The target is a DNA-binding protein from Gammaproteobacteria, possibly one domain of it.

Target sequence: MSIDDEIRAHLERLGVVPLLGGLIPESVTAELLGYAPSYLRRLAAAGQPPLPYVRRGNRRFYKVDDIRRFATETVG

Starting nanobody, numbered sequentially along the chain: QVQLQESGGGLVQAGGSLRLSCAASGSIGFIKAMGWYRQAPGKEREFVAGIRLFNRIDYADSVKGRFTISRDNDTVYLQMNSLKPEDTAVYYCAASLRYRSYSLSSMAYWGQGTQVTVSS

The two are predicted to dock like this:
């Protein structure tokens, strides 16, 4: 199963449709990756966001393409 | 850096159960997979169970149905039921920066290990 198939399957399970540009809210992104909904917020607060995000007001959103890239690439 | 600390090992009778924990600390946001490995005296270290991003879980054939891996953020657990003497080993927690492989060479960080002894 490809990473794209994994992402699609989990978004369907969560009942989530990406916003325009493939944007997914932070808490949904955390759950998609297999963590508690607050996980990415905690990492960002500790200065260690593991992947790029887009801010819209007070909220963070993550691009599906960035999630795929994060999952398939090594650090560095 | 990532630091891994195992706990929960011990001595148990055959048929019994143990629950291992592995707490990760440090730069944990880049971890793509965590797993449990074991090494019995005189044998090579072998994969036991792993959990990857998207909650993908894999087991070695020898433990399927008896062991369950789970994760709570930065802590990974291994519930070991129906233990057999051949499960006796030092159990190691490991973490990878790669998604696709549980090979020993793919694991970037290792814990110090916790002894599990199953008596007959």
């Amino acid at each position: 199963m490809s990473i794209d198939d994994e992402i699609r399957a989990h978004l369907e399970r969560l009942g989530v449709v990406p916003l325009l540009g493939g944007l997914i809210p932070e808490s949904v992104t955390a759950e998609l990756l297999g963590y508690a909904p607050s996980y990415l917020r905690r990492l960002a607060a500790a200065g260690q966001p593991p992947l790029p995000y887009v801010r819209r007001g007070n909220r963070r959103f993550y691009k599906v393409d960035d999630i795929r890239r994060f999952a398939t690439e090594t650090v560095g | 850096q990532v630091q891994l600390q195992e706990s929960g090992g011990g001595l148990v009778q055959a048929g019994g159960s143990l629950r291992l924990s592995c707490a990760a600390s440090g730069s944990i946001g880049f971890i793509k997979a965590m797993g449990w490995y074991r090494q019995a005296p005189g044998k090579e270290r072998e994969f036991v169970a792993g959990i990857r991003l998207f909650n993908r879980i894999d087991y070695a054939d020898s433990v399927k149905g008896r062991f369950t891996i789970s994760r709570d953020n930065d802590t990974v657990y291994l519930q070991m039921n129906s233990l057999k003497p051949e499960d006796t080993a030092v159990y190691y927690c490991a973490a990878s920066l790669r998604y696709r492989s549980y090979s020993l060479s793919s694991m970037a960080y290792w814990g110090q290990g916790t002894q599990v002894t199953v008596s007959s």

All structures here are modeled, and every effect on binding is a prediction drawn from them, not a measurement.

Trial 1 is L53Y, in CDR2. Per the model, binding moves sharply downward. L53 rests against target L33, Y35, F70 and A71, whereas the tyrosine variant cannot be placed reliably. A larger, polar-tipped ring probably fits this hydrophobic patch poorly.

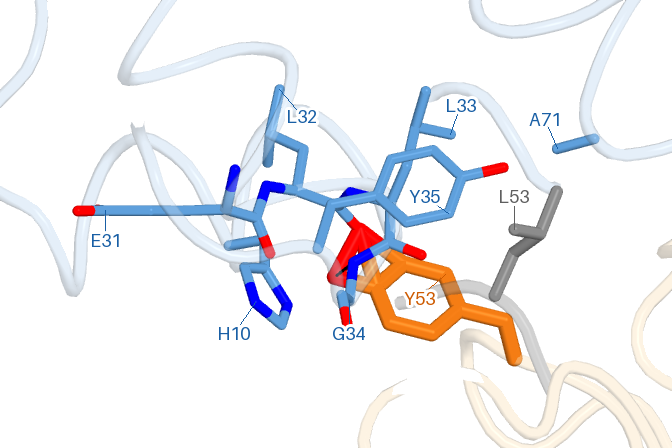
L53Y near target L33, Y35 and A71, with the old side chain gray, the new one orange and target residues blue. Each close-up shows one of several predicted models, with close polar atoms joined by dashes; the description keeps to bonds found in a majority of the models.

Trial 2 is K32L, in CDR1. With this change, affinity is expected to fall steeply. K32 lies along target F70 and A71 and hydrogen-bonds to the backbone of E73. Leucine has no side-chain donor for that bond, which may be why no dependable complex emerges.

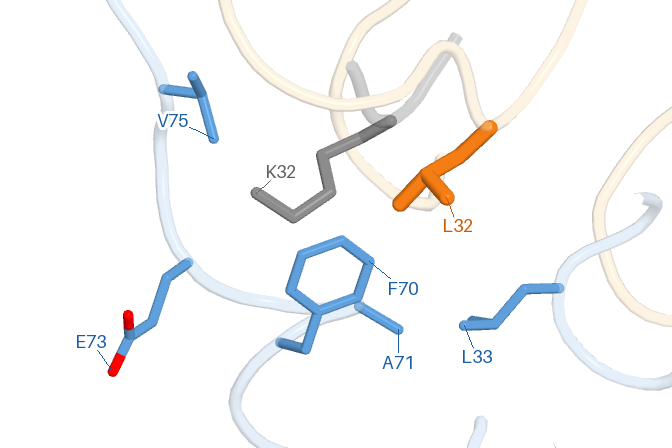
K32L beside target F70, A71 and E73.

Trial 3 combines F54L in CDR2 with R100Y in CDR3. The predicted binding verdict: worsened. F54 sits among target I3, E6, I7, H10, L32, L33, I67 and A71, and its backbone bonds to H10 and L33. R100 has no stable partner. Losing the ring is a plausible cause, but the new placement is uncertain and the two effects cannot be separated.

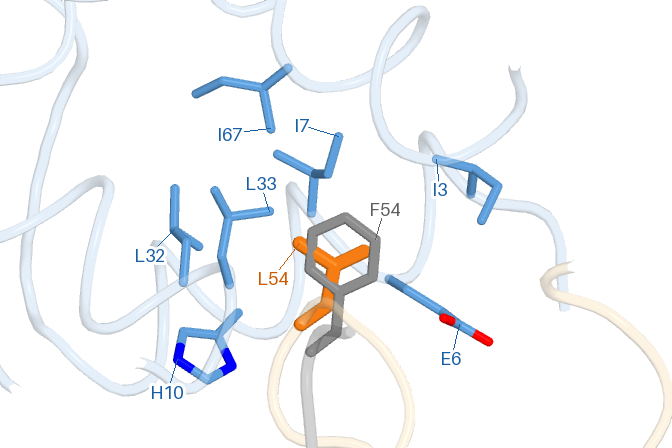
F54L among target I3, I7, H10, L32 and L33.

Trial 4 is F30V, in CDR1, which is predicted to strengthen the interaction. F30 touches target P50 and V75, and valine keeps only V75. Elsewhere, binder I28 gains contact with target L43, and binder R56 with target E6. The smaller side chain may let the loops settle more comfortably. This variant becomes the parent sequence.

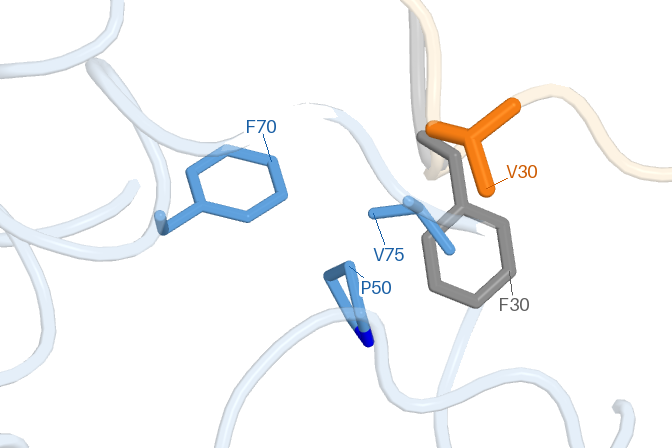
F30V near target P50, F70 and V75.

Trial 5 pairs L53P with R98S in CDR3. Modeled binding drops far below that of the parent sequence. L53 covers the hydrophobic patch around target F70, while R98 only grazes target T74, and the variant finds no trustworthy position. Proline could cost side-chain contact and distort CDR2, though serine may share the blame.

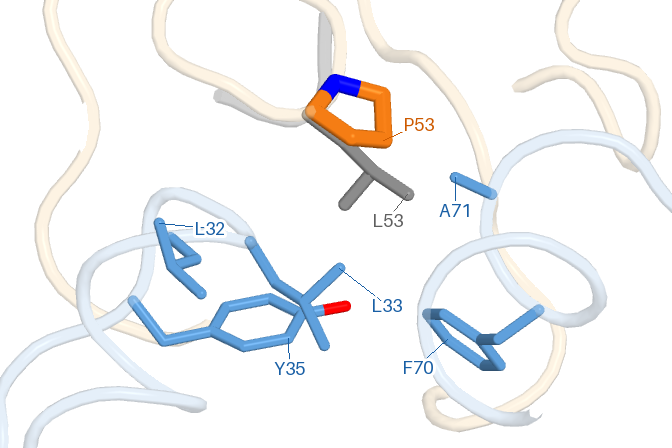
L53P near target L33, Y35, F70 and A71.

Trial 6 is F54L alone. Affinity will probably decrease greatly. The phenylalanine's contacts, including target I3, I7, L32 and L33, give way to an uncertain complex. In this parent sequence, leucine seems unable to stand in for the ring.

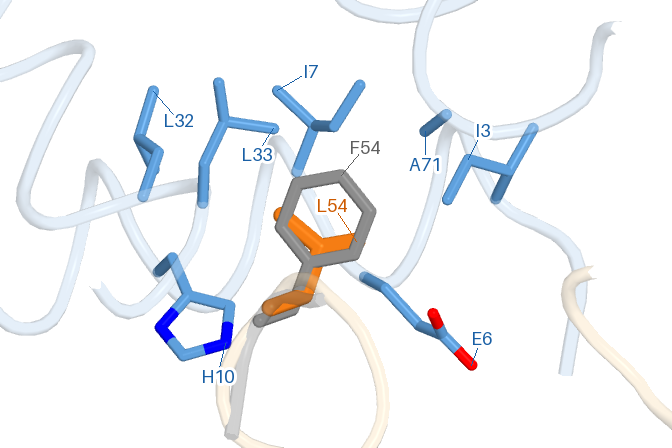
F54L with target I3, I7, L32, L33 and A71.

Trial 7 combines N55H in CDR2 with Y99E in CDR3. The computed verdict on binding: about steady. N55 only brushes target L33 and G34, whereas histidine meets H10 and G34 and bonds to the backbone of E31. Y99 rests on target I3, but glutamate merely skims A71 and E73. The binder shifts, bringing V30 onto target Y35, P50 and F70 while I28, K32 and L53 each lose contact. Gains and losses may cancel, and neither change is kept.

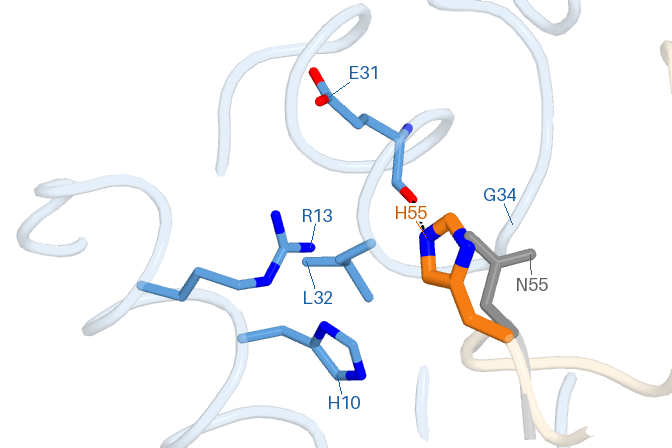
N55H near target H10, E31 and G34.

Trial 8 pairs I31M in CDR1 with F54L. Together they strengthen the modeled interaction. I31 hardly reaches target Y35, while M31 bonds to it through the backbone. L54 retains only target I7, L32 and A71. The binder shifts again: G29 gains a backbone bond to target Y39 and V30 meets Y35 and P50, while I28, K32 and L53 give up some contact. Since F54L alone fares badly on the same parent sequence, M31 appears to make leucine workable, perhaps by reseating CDR1. Both changes are carried forward.

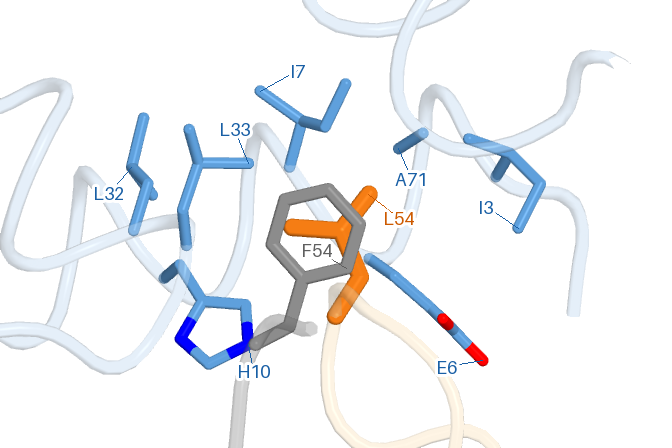
F54L among target I7, L32 and A71.

Trial 9 combines L53Y and L54W. Per the model, binding moves far downward. L53 touches target F70 and A71, and L54 touches I7, L32 and A71, but the variant has no reliable placement. Adjacent large rings may crowd the site, although tyrosine alone was already damaging in trial 1.

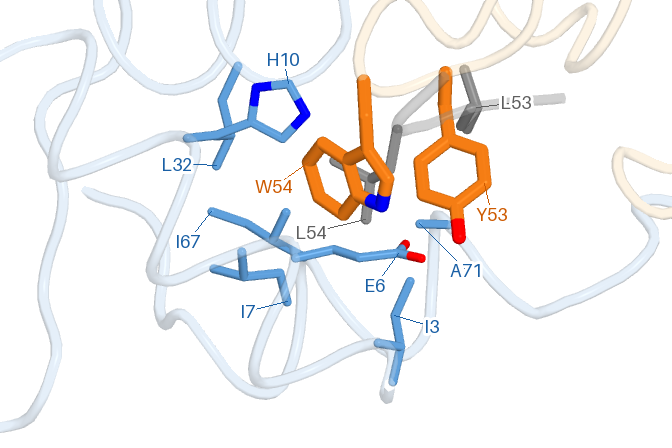
L53Y and L54W near target I7, L32, I67 and A71.

Trial 10 pairs I28L in CDR1 with R98P. With these changes, affinity is expected to decrease substantially. L28 settles against target Q48, which I28 only grazes, but proline gives up most of arginine's contact with target V75. L54 gains target I3 and H10, while framework N73 and D74 lose their links to target G34 and Y35, respectively. Proline may misshape CDR3, though neither change is tested alone.

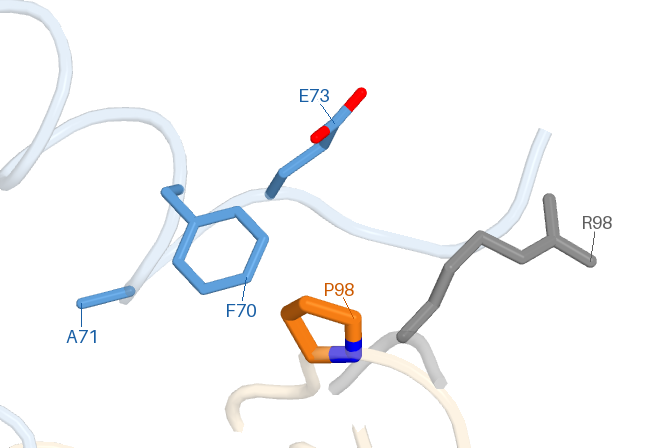
R98P near target F70, A71 and E73, with the old binder laid onto the new pose.

Trial 11 combines N55H and R100Y. The predicted binding verdict: improved. N55 has no consistent partner here, while histidine again meets target H10 and G34 and bonds to the E31 backbone. Position 100 trades target T74 and G76 for A71 and T72. Binder K32 swaps its salt bridge with target E73 for a bond to that residue's backbone, L54 gains a backbone bond to target L33, and R56 forms a salt bridge with target E6. Either new ring could contribute, and both join the parent sequence.

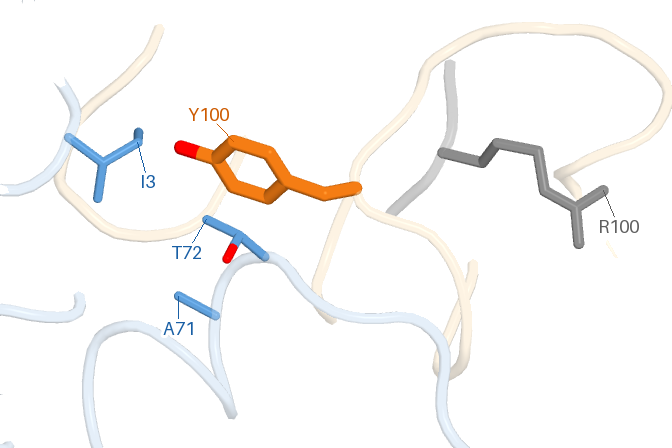
R100Y near target I3, A71 and T72, with the old binder laid onto the new pose.

Trial 12 is Y100I, which weakens the computed interaction. Isoleucine keeps target T72 but loses A71, and the salt bridge from binder R56 to target E6 disappears. The longer, flat tyrosine seems to cover this helix end better.

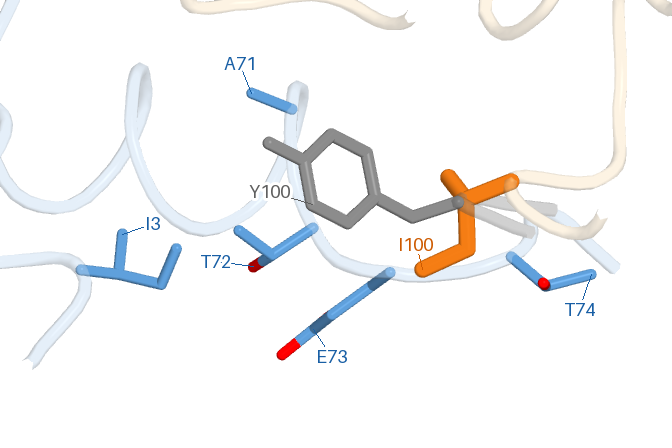
Y100I near target I3, A71 and T72.

Trial 13 pairs G29I in CDR1 with Y99E. Relative to the parent sequence, modeled binding declines. I29 preserves the backbone bond to target Y39 and adds contact with Q48, while E99 touches target T74 as tyrosine does. H55 gains hydrogen bonds, but L53 loses target F70 and D74 loses target Y39. Lost glycine flexibility or an added charge near target E73 could be responsible.

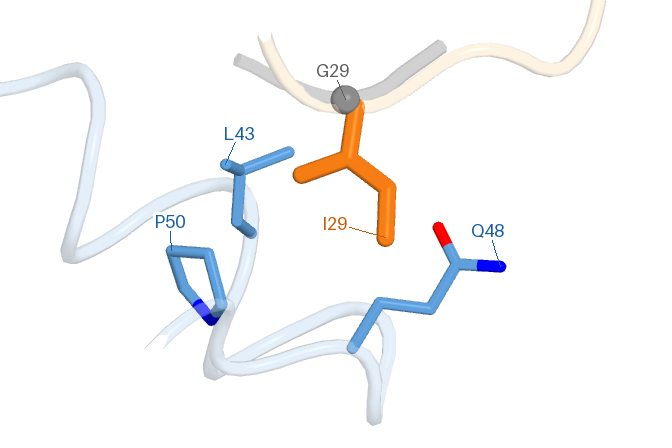
G29I near target L43, Q48 and P50.

Trial 14 is L97N, in CDR3. Affinity will probably increase. Both side chains only graze target V75, and the one new contact is a bond from binder R56 to the backbone of target M1. Local contacts do not explain the gain. N97 is kept.

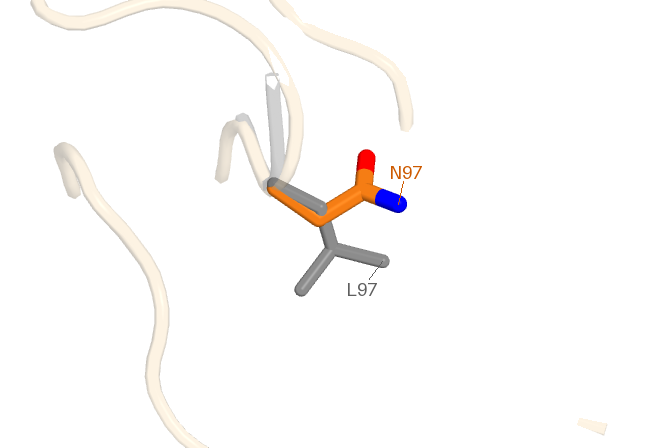
L97N, with no target residue close enough to draw.

Trial 15 is M31W. The computed verdict on binding: much worsened. The backbone bond to target Y35 survives, but binder R56 loses its bond to target M1. That seems too little to explain the drop, so the bulky indole may disturb how CDR1 sits.

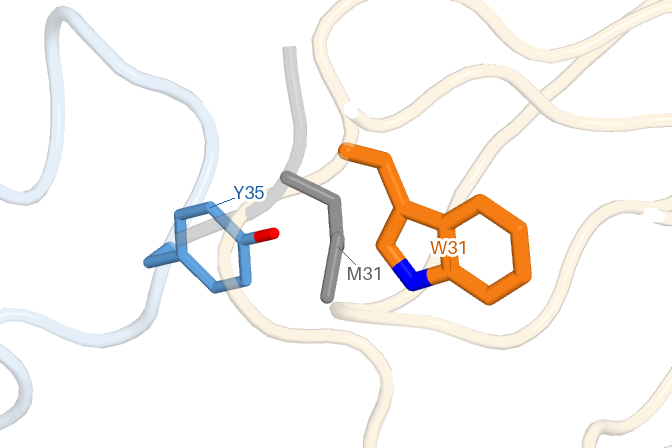
M31W beside target Y35.

Trial 16 is R98Y, which is predicted to weaken the interaction greatly. R98 lies against target V75 and bonds to its backbone through both main chain and side chain. Tyrosine keeps the contact but neither bond, suggesting that those bonds hold CDR3 in place.

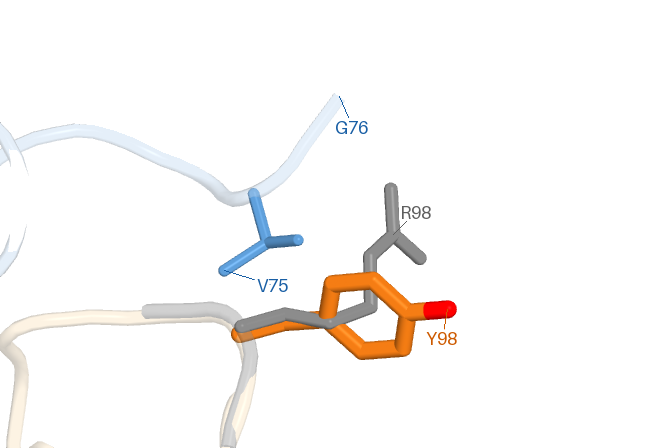
R98Y beside target V75 and G76.

The best design comes from trial 14 and carries F30V, I31M, F54L, N55H, L97N and R100Y. Its modeled interface is confident, and it is predicted to bind far better than the starting nanobody.

Final sequence: QVQLQESGGGLVQAGGSLRLSCAASGSIGVMKAMGWYRQAPGKEREFVAGIRLLHRIDYADSVKGRFTISRDNDTVYLQMNSLKPEDTAVYYCAASNRYYSYSLSSMAYWGQGTQVTVSS

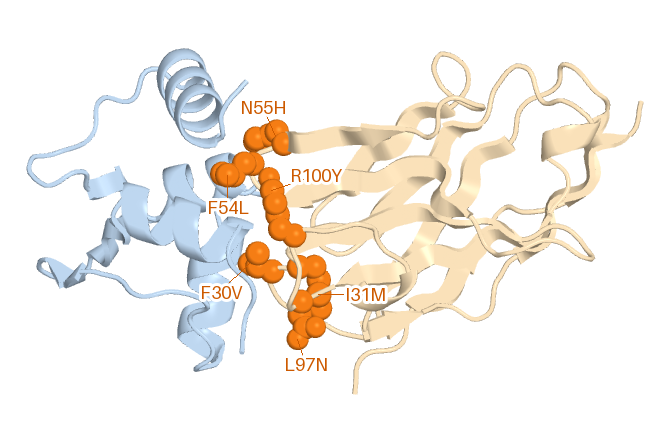
The final complex, with the target pale blue, the binder pale orange and side chains that differ from the start as orange spheres.

The predictions favor moderately sized hydrophobic residues at the center: binder L53 against target L33, Y35, F70 and A71, and L54 against I3, I7 and A71, provided M31 accompanies it. In CDR1 they favor a compact V30, with the G29 and M31 backbones bonding to target Y39 and Y35. Framework R71, N73 and D74 support that same region.

Around this center, the models favor side chains that bond to the target's exposed backbone: K32 to F70 and E73, H55 to E31 and L32, and R98 to V75. R56 answers the charge of target E6, and the Y100 ring covers target I3, A71 and T72. Asparagine is preferred to leucine at 97, for unclear reasons.

The predictions argue against tyrosine at 53, tryptophan at 31, isoleucine at 100, and giving up the hydrogen-bond donors of K32 or R98. Proline at 53 or 98, tryptophan at 54 and isoleucine at 29 also look unfavorable, though each is seen only alongside another change.